The nanobody covered a patch made mostly of loops on its target, a DUF433 domain-containing protein from Bacteroidota. Segments from the N-terminal part of the chain lay there beside a His-Pro-Leu-Leu loop and its flanking helices.

Target sequence: MENPFLHIVSDPEILSGKPCIAGTRISVGLIMEWLGTGGTVETIAAKHPLLNAELVMEAIRYAARFAKNEIIIEVQTAA

Starting nanobody: QVQLVETGGGLVQPGGSLRLSCTASGFTLAGYAMNWVRQAPGKGLEWLSLINPYGDKISYADSVKGRFTISRDNAKNTLYLQMNSLQPDDTAVYFCARQSGYDGEVGLDGLGHWGQGTQVTVSS

Here is the predicted structure of the unmutated complex.
Amino acid sequence: MENPFLHIVSDPEILSGKPCIAGTRISVGLIMEWLGTGGTVETIAAKHPLLNAELVMEAIRYAARFAKNEIIIEVQTAA
Amino acid sequence: QVQLVETGGGLVQPGGSLRLSCTASGFTLAGYAMNWVRQAPGKGLEWLSLINPYGDKISYADSVKGRFTISRDNAKNTLYLQMNSLQPDDTAVYFCARQSGYDGEVGLDGLGHWGQGTQVTVSS
């Protein structure tokens, strides 16, 4: 079985185990925040020597798969 | 276990060339950015170069830019450093190191898992 997310690693010593690009403190969540605040795959990749478009896209695919598997917790108002 | 083993060091005359290899075991090299660092006798560590996981983005310290070339062969789990135009002040122990903590700047502070080093001596 091949790992589709070769470059996404959770290390307990890095950001308390948040999934990051391997060997960095750049979490998948941080990449999503950059995209949500005006960044693009191309501008994010160009800004960081360790990244390229393929790695940014891998983070996006990881986030999409994680979001599909999350448990939705509904907030209930007490009566 | 994560291991990195450097080979290819030796004695070379000024102006000569050497190619260092770093073989990884216990992890997949292709997943990580990789670095070369050196330590000259009686000196501190000097970061030399970084190559990203895909090999399409590369950084060099000014002291070696134009003379040294980092490369990787992910299928062989091996990192390389081609060193040309060697000078006596390139004499050092050379280490490969795996990226562990990059947060926007390349250099020594983000490195973990080091090899044991290989000696390069440039002397007439």

Numbering is sequential along each chain and follows no antibody scheme. All structures and effects on binding were computed, and none was measured.

At the outset, CDR1 lay against target Leu6, His7, Ala22 and Gly23, while CDR2 covered much of the stretch from target Ala45 to Leu55. CDR3 paired its backbone with target Gly23 and Arg25, and all three loops converged on target Leu50. This starting design served as the current lead until a mutant outscored it.

In CDR3, p.Gly101Leu came out far behind in the prediction. The glycine had made a main-chain hydrogen bond with target Gly23, and the mutant could not be placed reliably on the target. Such a close backbone approach probably left no room for a leucine.

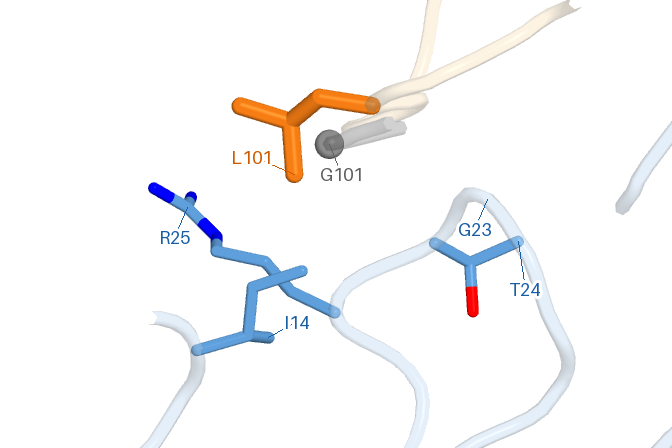
The p.Gly101Leu site, with the old residue in gray, the new in orange, and target Ile14, Gly23, Thr24 and Arg25 in blue. The close-ups each come from a single predicted structure, whose polar contacts are dashed; the text follows the consensus of the predictions, so the two can differ.

Next door, p.Tyr102Phe scored level with the current lead and was not kept. Phenylalanine preserved the backbone bonds to target Gly23 and Arg25 and the packing against Thr24, Pro49 and Leu50, but gave up Ile26 and His48. Binder Asn52 gained a hydrogen bond to the backbone of target Leu50, while binder Gln99 lost touch with that residue. The tyrosine's hydrogen bond to His48 thus appeared dispensable.

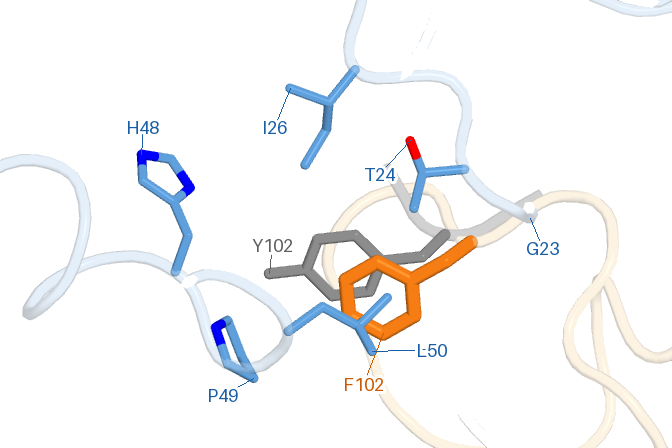
p.Tyr102Phe among target Thr24, Ile26, His48, Pro49 and Leu50.

With p.Tyr102Gln, computed binding went down sharply. No dependable binding mode emerged, suggesting that a flexible polar side chain could not replace the ring lying between target Thr24 and Leu50.

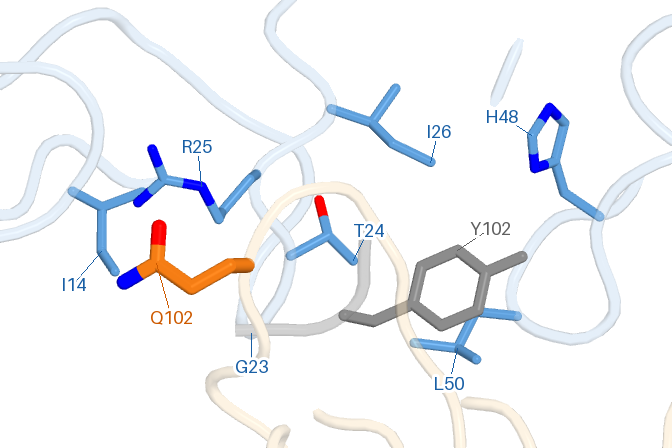
p.Tyr102Gln laid onto the earlier pose, near target Thr24, Ile26, His48 and Leu50.

The CDR1 mutant p.Thr28Asn scored above the starting design and became the current lead. Threonine had rested against target Leu6, which asparagine only grazed, and binder Tyr102 lost its packing on target Pro49. These thinner contacts did not explain the gain.

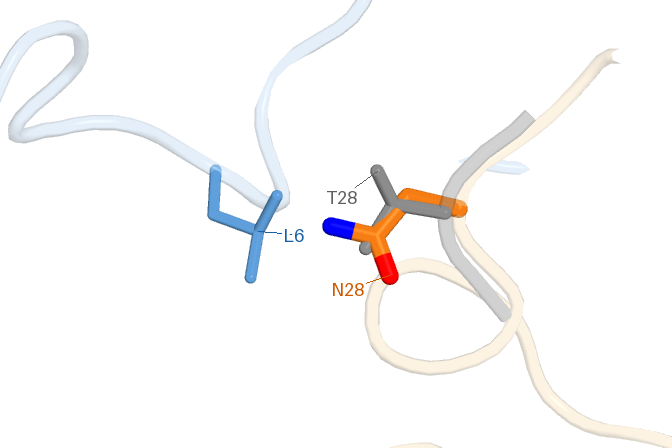
p.Thr28Asn beside target Leu6.

On that background, p.Asp103Asn in CDR3 was predicted to destabilize the complex severely. Aspartate had leaned on target Arg25, whereas the amide found no lasting partner, so the negative charge near that arginine may have mattered. Binder Tyr102 regained target Pro49 and lost its hydrogen bond to His48, a loss the phenylalanine mutant had tolerated.

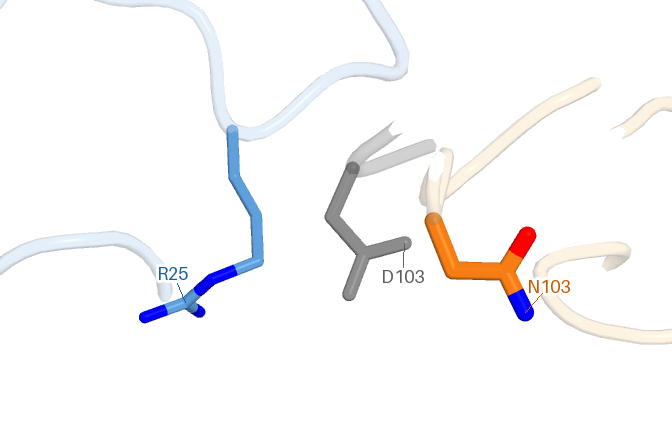
p.Asp103Asn beside target Arg25.

Back in CDR1, p.Gly31Ala came out ahead in the prediction and joined Asn28 in the current lead. Like glycine, alanine merely brushed target Leu6, His7 and Ala22, although binder Tyr102 recovered its contact with target Pro49. Alanine restricts the backbone more than glycine does and may have steadied the loop.

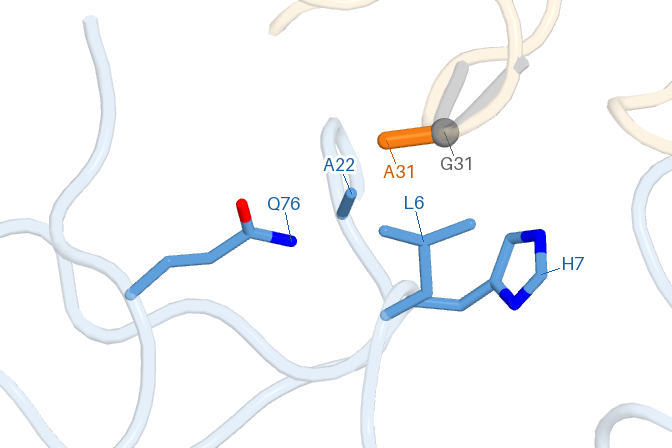
p.Gly31Ala near target Leu6, His7, Ala22 and Gln76.

The CDR2 substitution p.Asn52Leu scored far below the new lead. Asparagine had sat against target Leu50, and leucine reached Leu51 as well. Binder Gln99 picked up target Gly23, but binder Ala33 lost target Leu50, binder Pro53 lost target Leu55, and binder Tyr102 lost its backbone bond to Gly23. The extra hydrophobic contact seemed to come at the expense of the fit in all three loops.

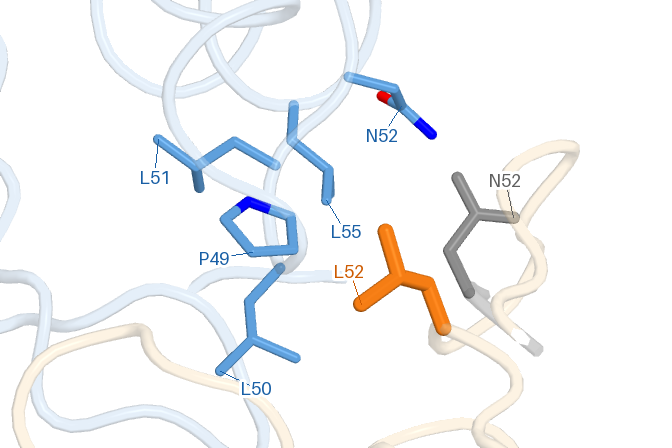
Binder p.Asn52Leu with target Pro49, Leu50, Leu51, Asn52 and Leu55.

Computed binding went down with p.Asp56Asn, further along CDR2. The amide still hydrogen-bonded to target Asn52 but no longer packed against it, a contact that binder Lys57 took up. A carboxylate is generally the stronger hydrogen-bond acceptor, which could account for the difference.

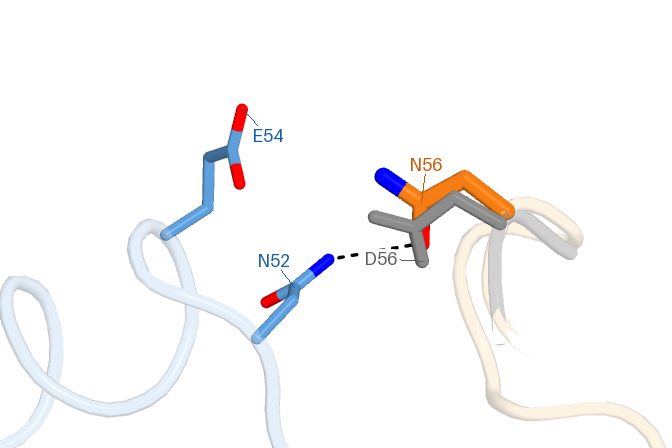
p.Asp56Asn near target Asn52 and Glu54.

The CDR3 mutant p.Tyr102Arg fell far behind in the prediction. Arginine abandoned the tyrosine's contacts, backbone bonds included, for a salt bridge with target Glu13 and packing against Ile14. Binder Ala33 and Asn52 came off target Leu50, and binder Lys57 came off target Pro49. The new ion pair apparently could not repay the disruption at the center of the site.

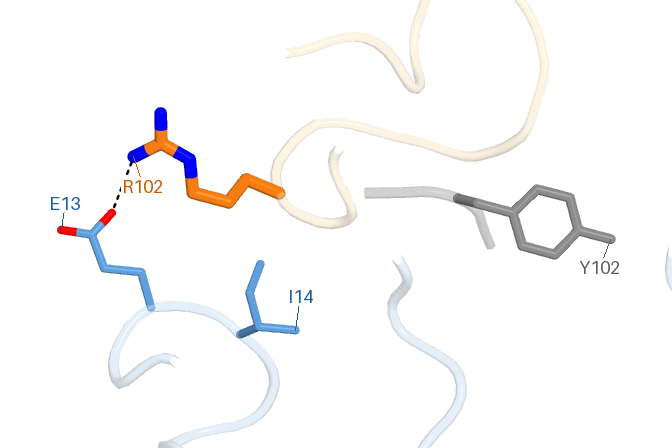
p.Tyr102Arg with target Glu13 and Ile14, the old binder laid onto the new pose.

At the base of CDR3, p.Arg98Tyr was predicted to destabilize the complex greatly. Neither residue made a persistent contact with the target, so the interface offered no explanation. An arginine here often helps support CDR3, making an indirect effect plausible.

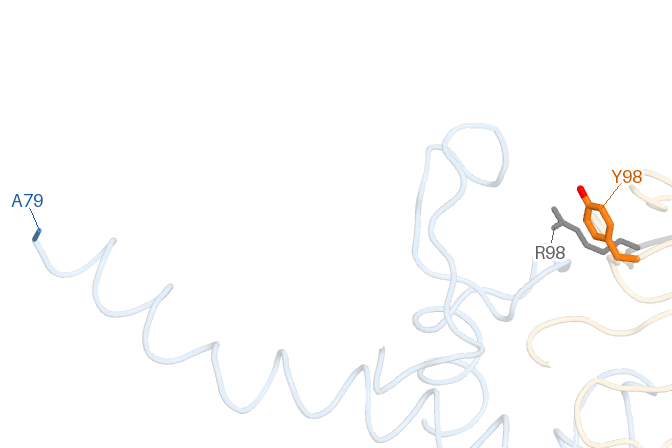
p.Arg98Tyr with target Ala79.

In CDR2, p.Asn52Ile scored far below the current lead. Isoleucine extended the contact from target Leu50 to target Leu51 and Asn52, and new backbone bonds linked binder Pro53 to target Asn52 and binder Ser100 to target Gly23. However, the bonds from binder Ala30 to target His7 and from binder Tyr102 to Gly23 disappeared, as did the packing of binder Ala33 on target Leu50. As with leucine, a bulkier nonpolar residue seemed to shift the surrounding loops.

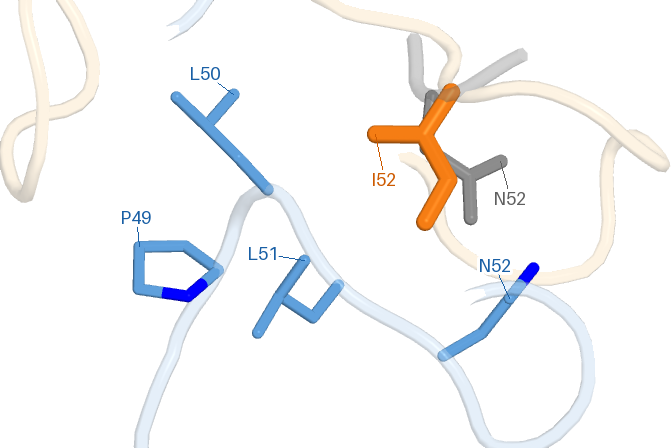
Binder p.Asn52Ile with target Pro49, Leu50, Leu51 and Asn52.

For p.Tyr32Val in CDR1, computed binding dropped steeply. The ring had lain across target Ala22 and Gly23, which valine scarcely reached, and a new contact from binder Gln99 to Gly23 did not compensate. Such small target residues expose their backbone, a surface probably better covered by a flat ring.

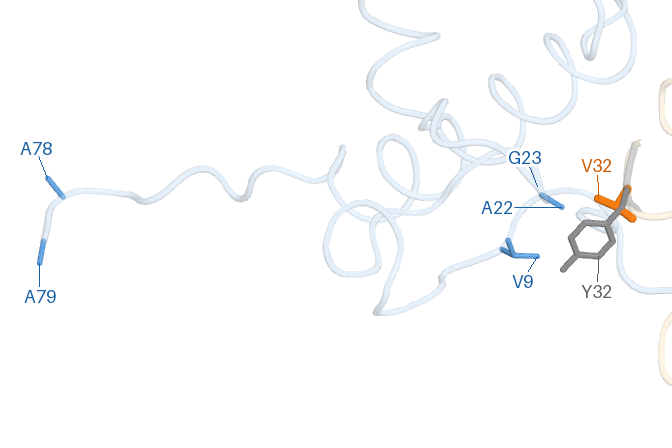
p.Tyr32Val near target Val9, Ala22 and Gly23.

The substitution p.Arg98Val came out behind in the prediction, though by less than tyrosine had. Again, neither the old nor the new residue engaged the target steadily. Losses with two such different replacements pointed to a role for arginine within the nanobody itself.

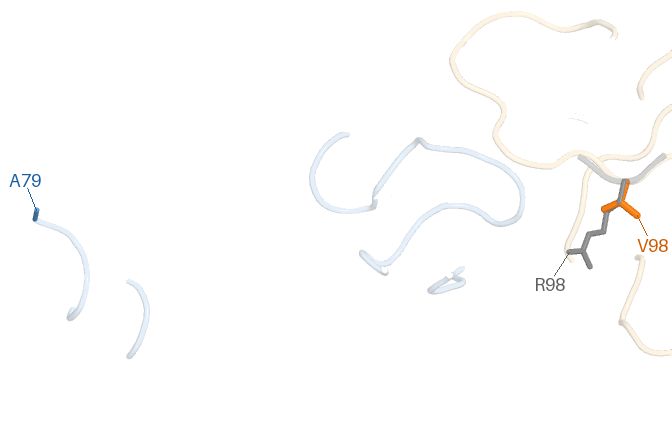
p.Arg98Val with target Ala79.

At the tip of CDR2, p.Tyr54Lys scored far below the current lead. Tyrosine had spanned target His7, Asn52, Glu54 and Leu55, and with lysine the modelled placement became uncertain. The broad ring was presumably worth more than a positive charge near Glu54.

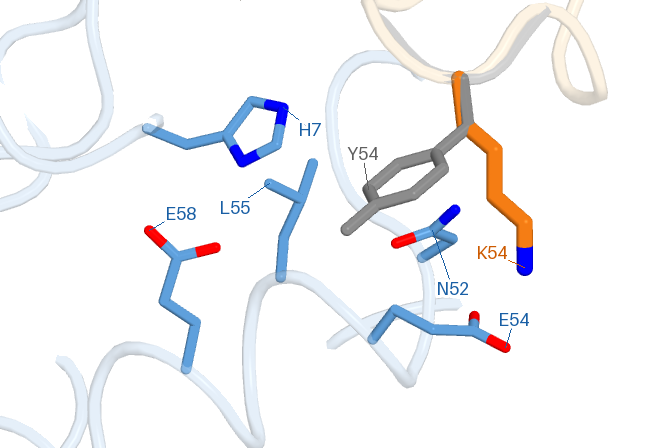
p.Tyr54Lys laid onto the earlier pose, near target His7, Asn52, Glu54, Leu55 and Glu58.

Enlarging the CDR3 ring with p.Tyr102Trp was predicted to destabilize the complex. Tryptophan kept the backbone bonds and the contacts with target Ile26, Pro49 and Leu50 but lost Thr24 and His48. A new salt bridge between binder Asp103 and target Arg25 did not rescue it. The site seemed to accommodate a single ring better than an indole.

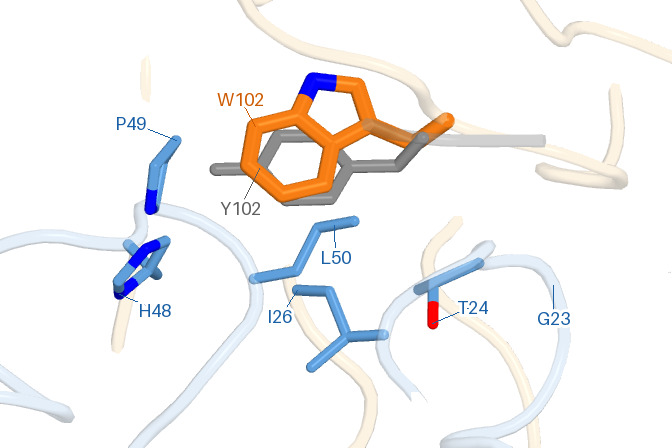
p.Tyr102Trp among target Thr24, Ile26, His48, Pro49 and Leu50.

At the edge of CDR2, p.Ser59Arg left computed binding essentially unchanged and was not carried forward. Arginine settled against target Pro49, which serine had only skimmed. At the rim of the interface, that contact may have just offset the cost of ordering a long side chain.

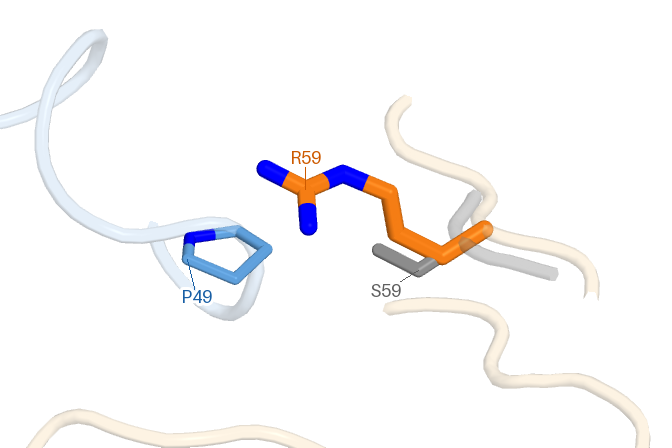
p.Ser59Arg beside target Pro49.

The CDR3 mutant p.Tyr102Pro came out far behind in the prediction and gave no trustworthy model of the complex. Proline removed both the aromatic ring and the backbone NH, probably undermining the packing on target Leu50 together with the pairing to Gly23 and Arg25.

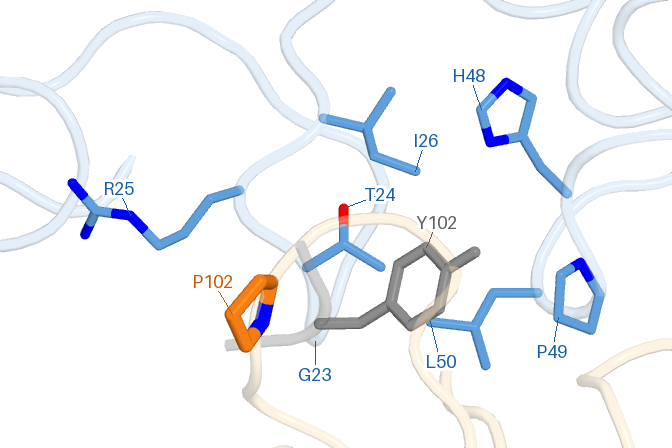
p.Tyr102Pro with target Gly23, Arg25, His48 and Leu50.

Also in CDR3, p.Ser100Asp scored about the same as the current lead, which stayed in place. Both residues made only glancing contact with target Ile14, Gly23 and Thr24, so the added charge seemed to have little to act on.

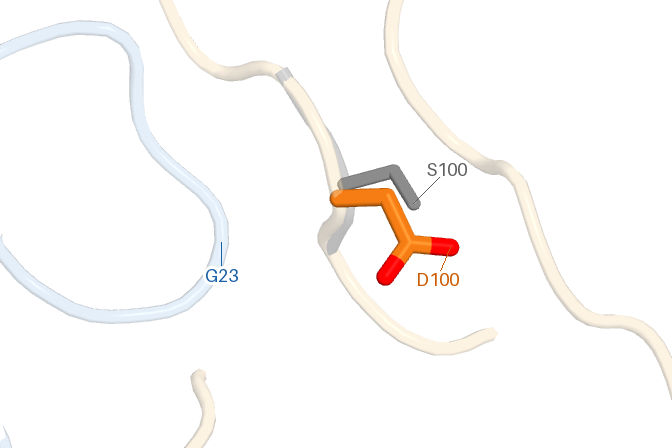
p.Ser100Asp beside target Gly23.

The best design overall was p.Thr28Asn/p.Gly31Ala, which scored far above the starting nanobody and had a confidently predicted interface. Each of its CDR1 substitutions had raised computed binding when introduced.

Final nanobody: QVQLVETGGGLVQPGGSLRLSCTASGFNLAAYAMNWVRQAPGKGLEWLSLINPYGDKISYADSVKGRFTISRDNAKNTLYLQMNSLQPDDTAVYFCARQSGYDGEVGLDGLGHWGQGTQVTVSS

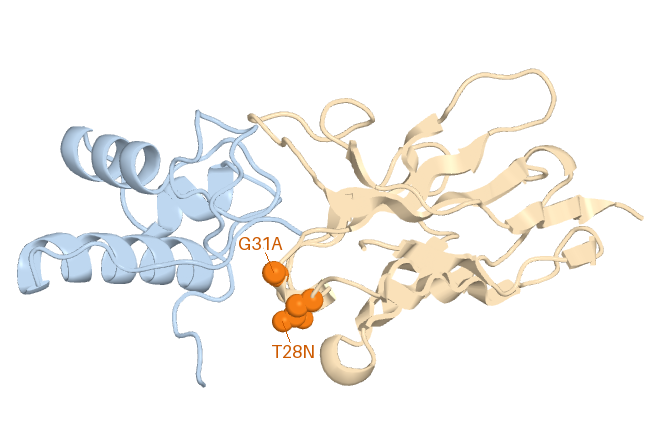
The final complex, with the target in pale blue, the nanobody in pale orange, and the side chains of p.Thr28Asn/p.Gly31Ala as orange spheres.

Against this target, the predictions favored a binder with aromatic residues in all three loops: Tyr32 over target Ala22 and Gly23, Tyr54 between target His7 and Leu55, and tyrosine or phenylalanine at 102 between target Thr24 and Leu50. They also favored glycine at binder position 101, where the backbones paired, and aspartates at 56 and 103, facing target Asn52 and Arg25. Binder Lys57 hydrogen-bonded to the backbone of target Ala45, His48 and Leu51, but was never varied.

The gains came from Asn28 and Ala31 at the lightly touching edge of CDR1, while binder positions 59 and 100 each tolerated a charged residue without benefit. The predictions argued against removing the rings, enlarging the one at 102, neutralizing either aspartate or replacing binder Arg98. They also preferred asparagine to leucine or isoleucine at binder position 52, where added hydrophobic contact came with the loss of established packing and backbone hydrogen bonds.